# Antibody substitutions against a bacterial DUF6429 protein

A lysine stands among aspartates and glutamates on one helix of the target, a bacterial DUF6429 domain-containing protein. Its side chain offers a binder both a positive tip and a long hydrocarbon stem.

Target sequence: MEEKIKELTLLLMYLTSFTERGYDVKKAWKGYDFDIMNNLDEQGFINSGRNRNKSVVITEDGEKYAEELIKKYGVEQ

The binder is an antibody Fv, which starts as: VH: EVQLVQSGAEVKKPGASVKVSCKASGYTFTDYNIHWVRQAPGQGLEWIGYIMLPIDRPTYARKFQGRVTMTADTSTSTVYMELSSLRSEDTAVYYCARFLKPSHRSLAYWGQGTLVTVSS VL: DVQVTQSPSSLSASVGDRVTITCRSSQSIDDEDLFNYISWYLHKPGKAPQLLIYENSNRASGVPDRFSGSGSGTDFTLTISSLQPEDFATYYCQQFYGSTMTFGQGTKVEIK

Structure prediction before any mutation:
Amino acid sequence: MEEKIKELTLLLMYLTSFTERGYDVKKAWKGYDFDIMNNLDEQGFINSGRNRNKSVVITEDGEKYAEELIKKYGVEQ
Amino acid sequence: EVQLVQSGAEVKKPGASVKVSCKASGYTFTDYNIHWVRQAPGQGLEWIGYIMLPIDRPTYARKFQGRVTMTADTSTSTVYMELSSLRSEDTAVYYCARFLKPSHRSLAYWGQGTLVTVSS
Amino acid sequence: DVQVTQSPSSLSASVGDRVTITCRSSQSIDDEDLFNYISWYLHKPGKAPQLLIYENSNRASGVPDRFSGSGSGTDFTLTISSLQPEDFATYYCQQFYGSTMTFGQGTKVEIK
């Protein structure tokens, strides 16, 4: 159950991700469960780093993992 | 204690392939990626690529695209790097390595190295 | 690909000298929620590389405090405050951006 919630959190972050002008980097808003966000950061799938922005970067590893989660959870586009 | 133990030295002829193994212990194997780095005689460190172990997905440096294959066997906690179409310039010590923590992006744990010699 | 360039390529120094090695990244992203962190390694022939500094300025466990890292943006520095006999080696900076890792070409520190 905890692992599924973490996976679905990353997947939701990816599906609702956005880019900012001048940077080709996917970002997601903060506001998910703190322990889950911290775990995704520790695994290198997101990077909330040292910035104080309302958003985090989804890393390329995080994008690759989310692409597999699209398949796992049957998310259609 | 994190350990990465590599297979022994190899001697190969040009055009052959080599497969180097890296057996991990002391941590949860699928929580960390394994990187491969080589050093040819008189040259600097050169990154070859890594394999993302949670999803068994490799990423290769552009220079090695088409010649390298990385795989993993979770039942033995072992990663393999296979380099094909060998040339004399592929003579190097090959290392597997793991990040200190995934978020730190620094190679803190290294295998002992595997000398691969390509000679006619 | 992001490149990192080290200077100098080699230097000669005596025990006790202060040594400075620089690493320049082709792209700065550290102020924009993008992460341009530099790691530093020590490498001696016949041994695996040893991590010295991660995330620009953090010493790895067991690394003496004579080693320090600094810098941001595109310019990063490794400093050895008082060179010891065991510090004669080749030093590499490294960056991992996106899914791509890049090493500098190395700096060989030799006995004068």

Positions are numbered sequentially along each chain, not by an antibody scheme. Every structure and outcome here comes from prediction rather than measurement. Each trial is compared with the template, the best design so far.

## Heavy-chain M to N at position 52

Does this substitution help or harm predicted binding? It harms it greatly, and the template stays.

Heavy-chain M52, in CDR-H2, rests against target D61 and K64. With asparagine, the antibody cannot be placed reliably on the target, so there are no new contacts to inspect. A short, polar side chain probably cannot supply the same nonpolar packing.

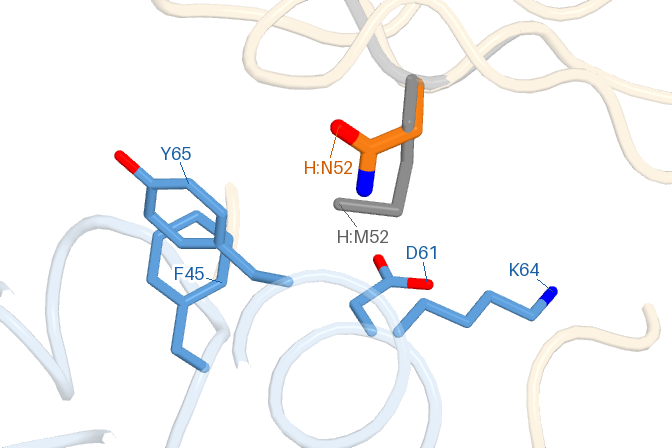
Heavy-chain M to N at position 52, overlaid on the template's pose near target F45, D61, K64 and Y65, with the old side chain gray, the new one orange and target residues blue. These views use one predicted model apiece and draw its polar contacts as dashes; the text counts only contacts that most of the models share.

## Heavy-chain K to R at position 101

What verdict does this exchange of positive residues earn? Unfavourable: predicted binding goes down, and lysine is kept.

Heavy-chain K101, in CDR-H3, has no consistent target contact, and the arginine variant yields no dependable model of the complex. The contacts do not explain the loss.

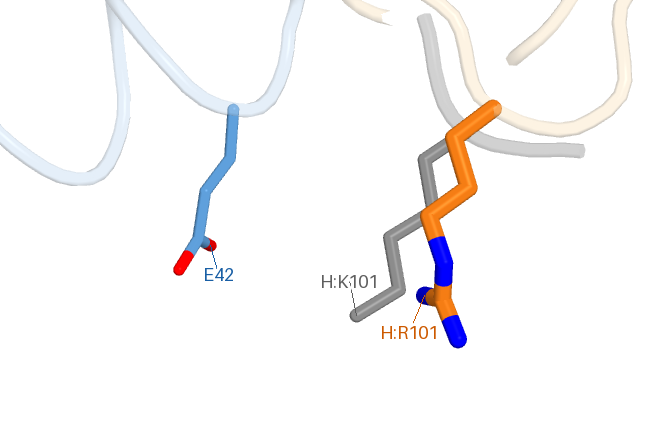
Heavy-chain K to R at position 101, with target E42.

## Light-chain E to T at position 55

Is this variant at least as good as the template? Yes, it roughly matches it in predicted binding, but is not carried forward.

Neither residue steadily touches the target from this CDR-L2 position. Elsewhere, light-chain D33 and F35 lose their packing against target K27 and N47 respectively, apparently at little cost.

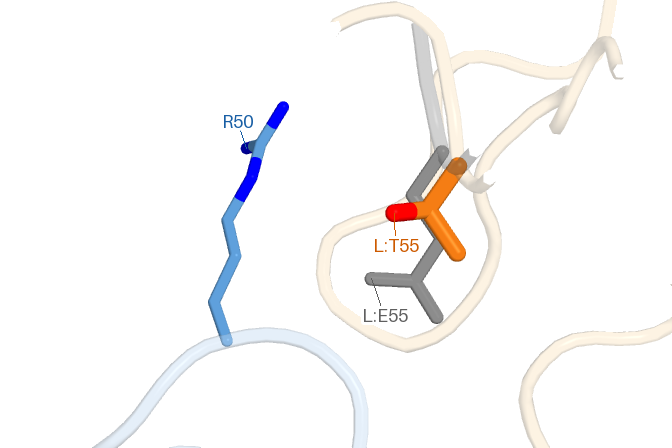
Light-chain E to T at position 55, with target R50.

## Heavy-chain R to P at position 57

Is proline here likely to strengthen binding? No, it is predicted to weaken it severely, so the template stands.

Heavy-chain R57 lies against target K64 and forms a salt bridge with target E67. The proline variant has no trustworthy bound arrangement. Beyond removing that side chain, proline restricts the backbone and lacks an amide hydrogen, so it may distort CDR-H2.

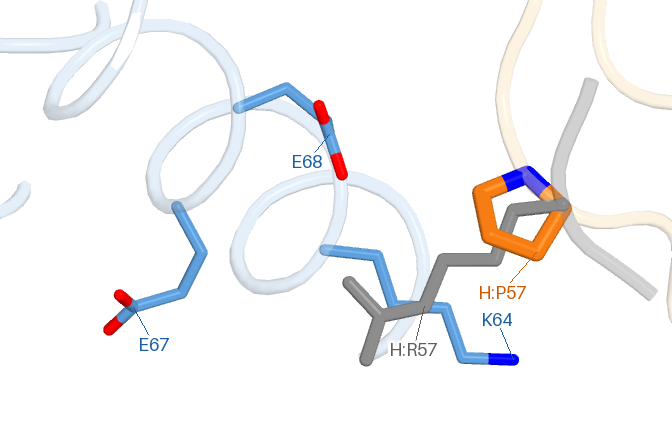
Heavy-chain R to P at position 57, with target K64, E67 and E68.

## Heavy-chain N to F at position 33 and light-chain E to G at position 32

Does binding get better or worse with this pair? Worse, by prediction, and neither is kept.

Heavy-chain N33 hydrogen-bonds to target D61, whereas phenylalanine only packs against D61 and F45. Light-chain position 32 has no stable contact either way. Heavy-chain M52 and R57 add packing with target Y65 and E68 respectively. Depriving a carboxylate of its polar partner may outweigh those additions, though glycine could also loosen CDR-L1.

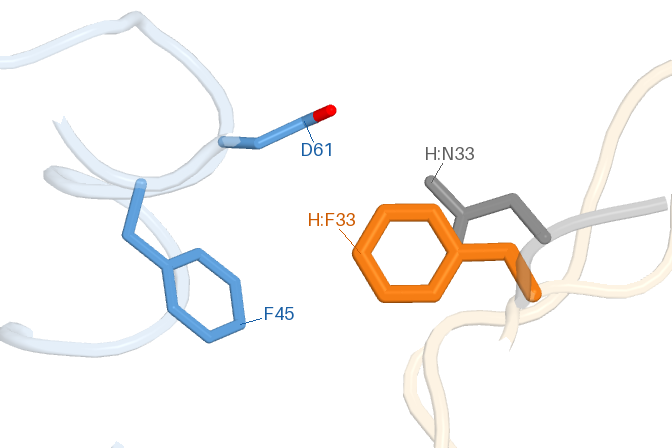
Heavy-chain N to F at position 33, with target F45 and D61.

## Light-chain G to R at position 98

Is this variant likely to gain or lose affinity? It is predicted to gain, and becomes the template.

Light-chain G98, in CDR-L3, only grazes target E60. Arginine lies against E60, forms a salt bridge with it and hydrogen-bonds to the backbone of target D24. Its reach and positive charge appear to suit this acidic patch.

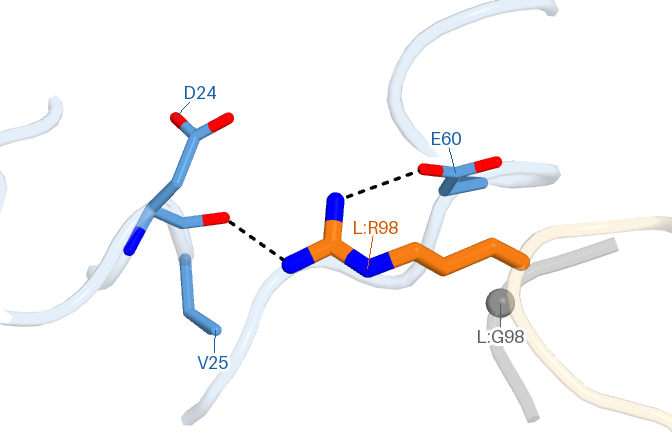
Light-chain G to R at position 98, with target D24, V25 and E60.

## Light-chain S to D at position 99

Does aspartate here help or harm? It helps predicted binding, and joins light-chain R98 in the template.

Light-chain S99 hydrogen-bonds to target D61 and K64. Aspartate instead makes a salt bridge with K64 and presses against target E60, despite their shared negative charge. Light-chain R98 also gains a salt bridge with target D24. The new charge pairs plausibly outweigh the repulsion.

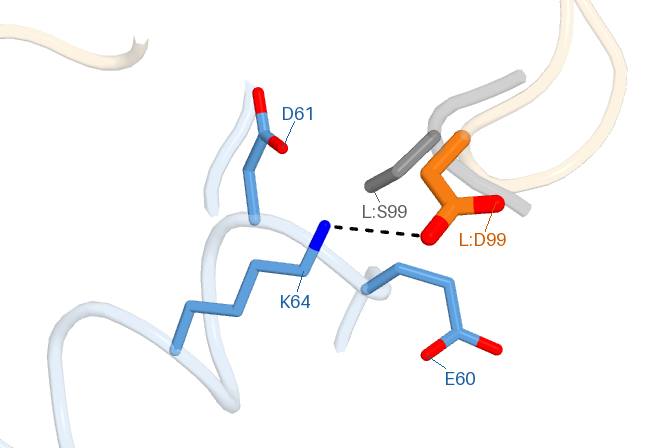
Light-chain S to D at position 99, with target E60, D61 and K64.

## Heavy-chain M to L at position 52

How should leucine here be judged? Neutral: predicted binding is about level, and methionine stays.

Leucine contacts target D61 and K64 just as heavy-chain M52 does. Set beside the asparagine trial, this suggests that the position needs nonpolar bulk of about this size.

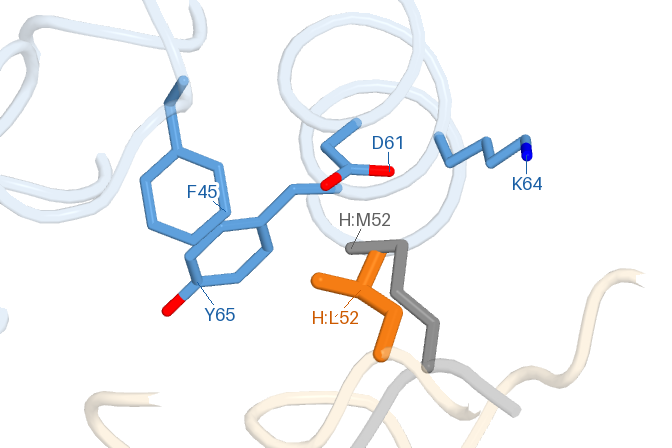
Heavy-chain M to L at position 52, with target F45, D61, K64 and Y65.

## Light-chain D to M at position 30 and R to N at position 98

Does this pair clear the bar set by the template? No, its predicted binding falls far short, and it is dropped.

Light-chain R98 forms salt bridges with target D24 and E60, while asparagine scarcely reaches E60. Light-chain M30 brushes target Y23, where aspartate has no lasting contact. Elsewhere, light-chain D31 and E55 gain salt bridges with target K27 and R50 respectively, and heavy-chain Y50 loses packing against target D61. Losing arginine is the likeliest cause, although the trial does not isolate it.

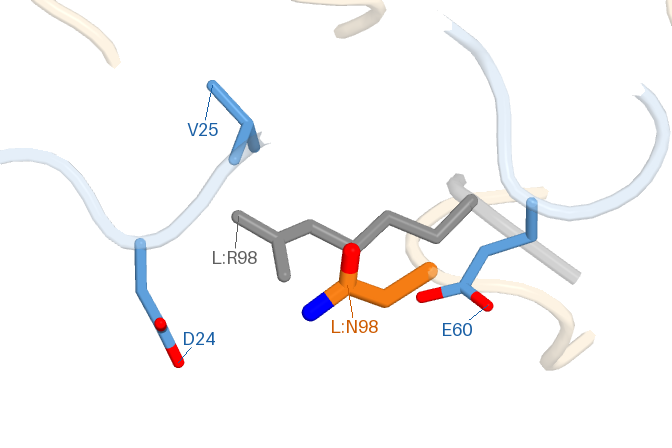
Light-chain R to N at position 98, with target D24, V25 and E60.

## Heavy-chain R to Y at position 57

Should tyrosine here strengthen binding? No, it is predicted to be about neutral, and the template is unchanged.

Tyrosine keeps the arginine's packing against target K64 and trades the E67 salt bridge for contact with target E68. Heavy-chain Y50 and I55 lose contacts with K64, while light-chain D33 gains a hydrogen bond to target Y23. The salt bridge thus seems replaceable, supporting a backbone explanation for the proline result.

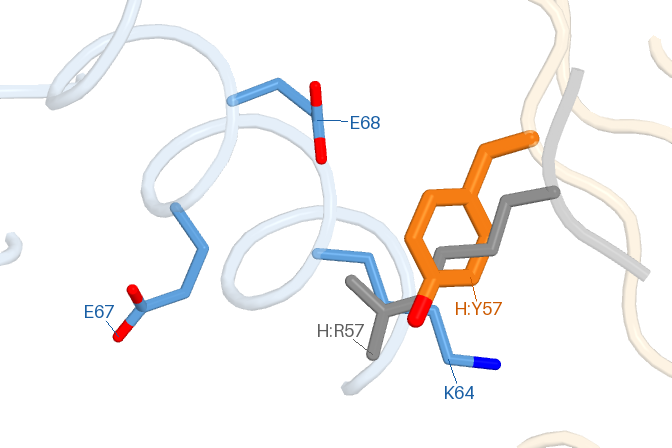
Heavy-chain R to Y at position 57, with target K64, E67 and E68.

## Light-chain D to F at position 30 and R to N at position 98

Does binding improve or worsen with these substitutions? It worsens in the prediction, so both are set aside.

Unlike aspartate, light-chain F30 settles against target Y23. Light-chain N98 makes a backbone hydrogen bond with target E60, but the arginine's salt bridges are gone. Heavy-chain R105 now pairs with E60, and light-chain D31 pairs with target K27 while nearing the like-charged target E20. Both variants carrying N98 lose ground, which implicates that substitution. Aromatic packing may explain the milder loss here.

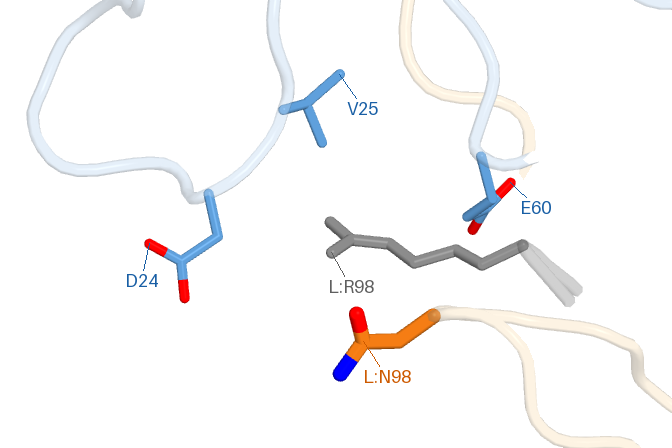
Light-chain R to N at position 98, with target D24, V25 and E60.

## Heavy-chain P to I at position 54 and S to K at position 103

Is affinity likely to rise or fall with this pair? It is expected to rise, and both substitutions enter the template.

Heavy-chain P54 contacts target Y65, and isoleucine reaches target F45 as well. Heavy-chain S103 rests against target E42, and lysine keeps that contact while adding a salt bridge. Broader hydrophobic packing, charge pairing or both could account for the gain.

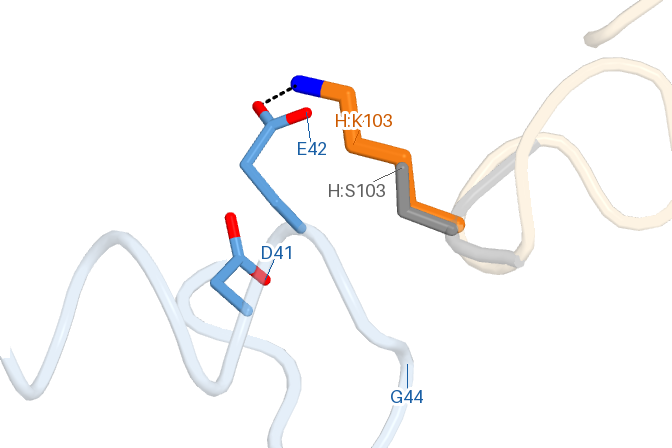
Heavy-chain S to K at position 103, with target D41, E42 and G44.

## Light-chain Y to H at position 37

Does histidine here help or harm predicted binding? Neither, really, and tyrosine remains.

Light-chain Y37 hydrogen-bonds to target N47, while histidine makes no persistent contact. Heavy-chain K103 gains a salt bridge with target D41, so the lost bond may be either minor or offset.

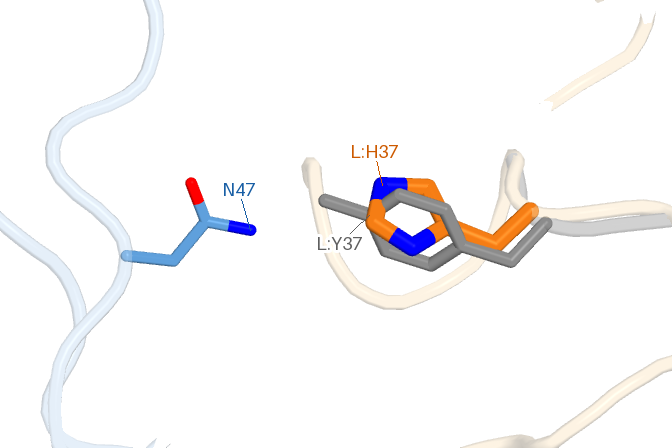
Light-chain Y to H at position 37, with target N47.

## Light-chain D to A at position 33

What is the verdict on alanine here? Neutral: computed binding is essentially flat, and the template holds.

Light-chain D33 packs and forms a salt bridge with target K27, but also sits near the negative target E20. Alanine merely skims target V57. Removing an attraction and a repulsion together may leave the balance unchanged.

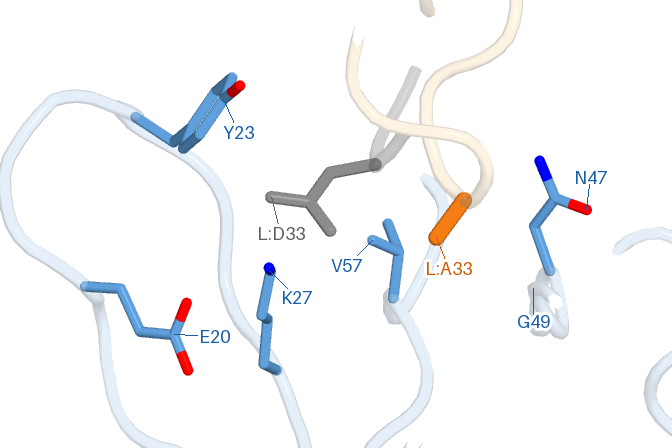
Light-chain D to A at position 33, with target residues including E20, K27 and V57.

## Heavy-chain M to H at position 52 and T to Q at position 59

Does this variant at least equal the template? No, it is predicted to bind far more weakly, and is discarded.

Heavy-chain H52 touches target F45 and D61, giving up methionine's packing against target K64. Heavy-chain Q59, like threonine, hydrogen-bonds to K64. Heavy-chain Y50 loses its bond to K64, and at target E68, heavy-chain I55 loses contact while R57 gains a salt bridge. A polar residue at position 52 again looks costly, but glutamine may contribute.

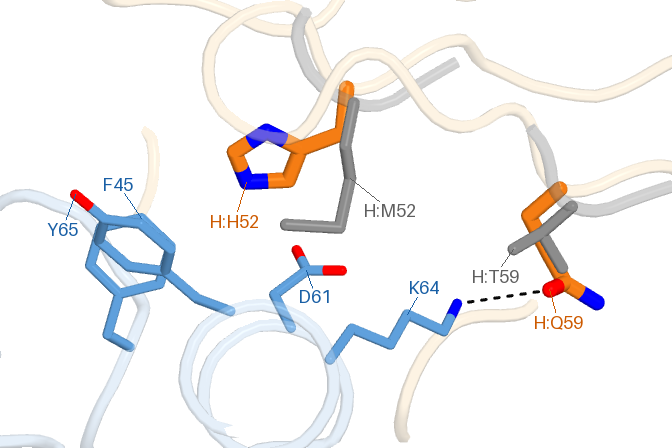
Heavy-chain M to H at position 52 and T to Q at position 59, with target F45, D61, K64 and Y65.

## The substitutions carried forward

The best design carries light-chain R98 and D99 with heavy-chain I54 and K103. Its interface is modelled with confidence, and its predicted binding is far better than that of the start.

Its sequence: VH: EVQLVQSGAEVKKPGASVKVSCKASGYTFTDYNIHWVRQAPGQGLEWIGYIMLIIDRPTYARKFQGRVTMTADTSTSTVYMELSSLRSEDTAVYYCARFLKPKHRSLAYWGQGTLVTVSS VL: DVQVTQSPSSLSASVGDRVTITCRSSQSIDDEDLFNYISWYLHKPGKAPQLLIYENSNRASGVPDRFSGSGSGTDFTLTISSLQPEDFATYYCQQFYRDTMTFGQGTKVEIK

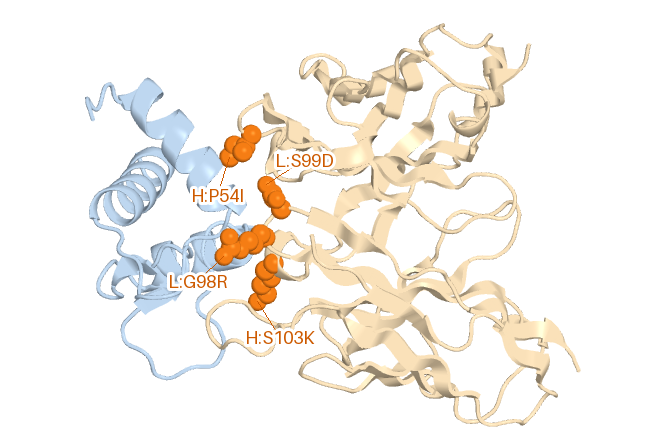
The whole final complex, with the target pale blue, the binder pale orange and side chains that differ from the start as orange spheres.

## What this target wants from a binder

The predictions favor surrounding target K64 with a negative partner at light-chain 99 and a nonpolar methionine or leucine at heavy-chain 52. Heavy-chain N33, Y50 and T59 supply hydrogen bonds to the target's D61 and K64 patch.

They also favor a long, positive side chain at light-chain 98, facing target D24 and E60. Hydrophobic heavy-chain I54, against target F45 and Y65, and positive heavy-chain K103, against target E42, are favored as a pair. Heavy-chain 57 accepts arginine or tyrosine, and light-chain 33, 37 and 55 each tolerate the substitution tried.

The predictions argue against polar residues at heavy-chain 52, proline at heavy-chain 57, arginine at heavy-chain 101 and heavy-chain F33 combined with light-chain G32. Asparagine at light-chain 98 is probably also best avoided.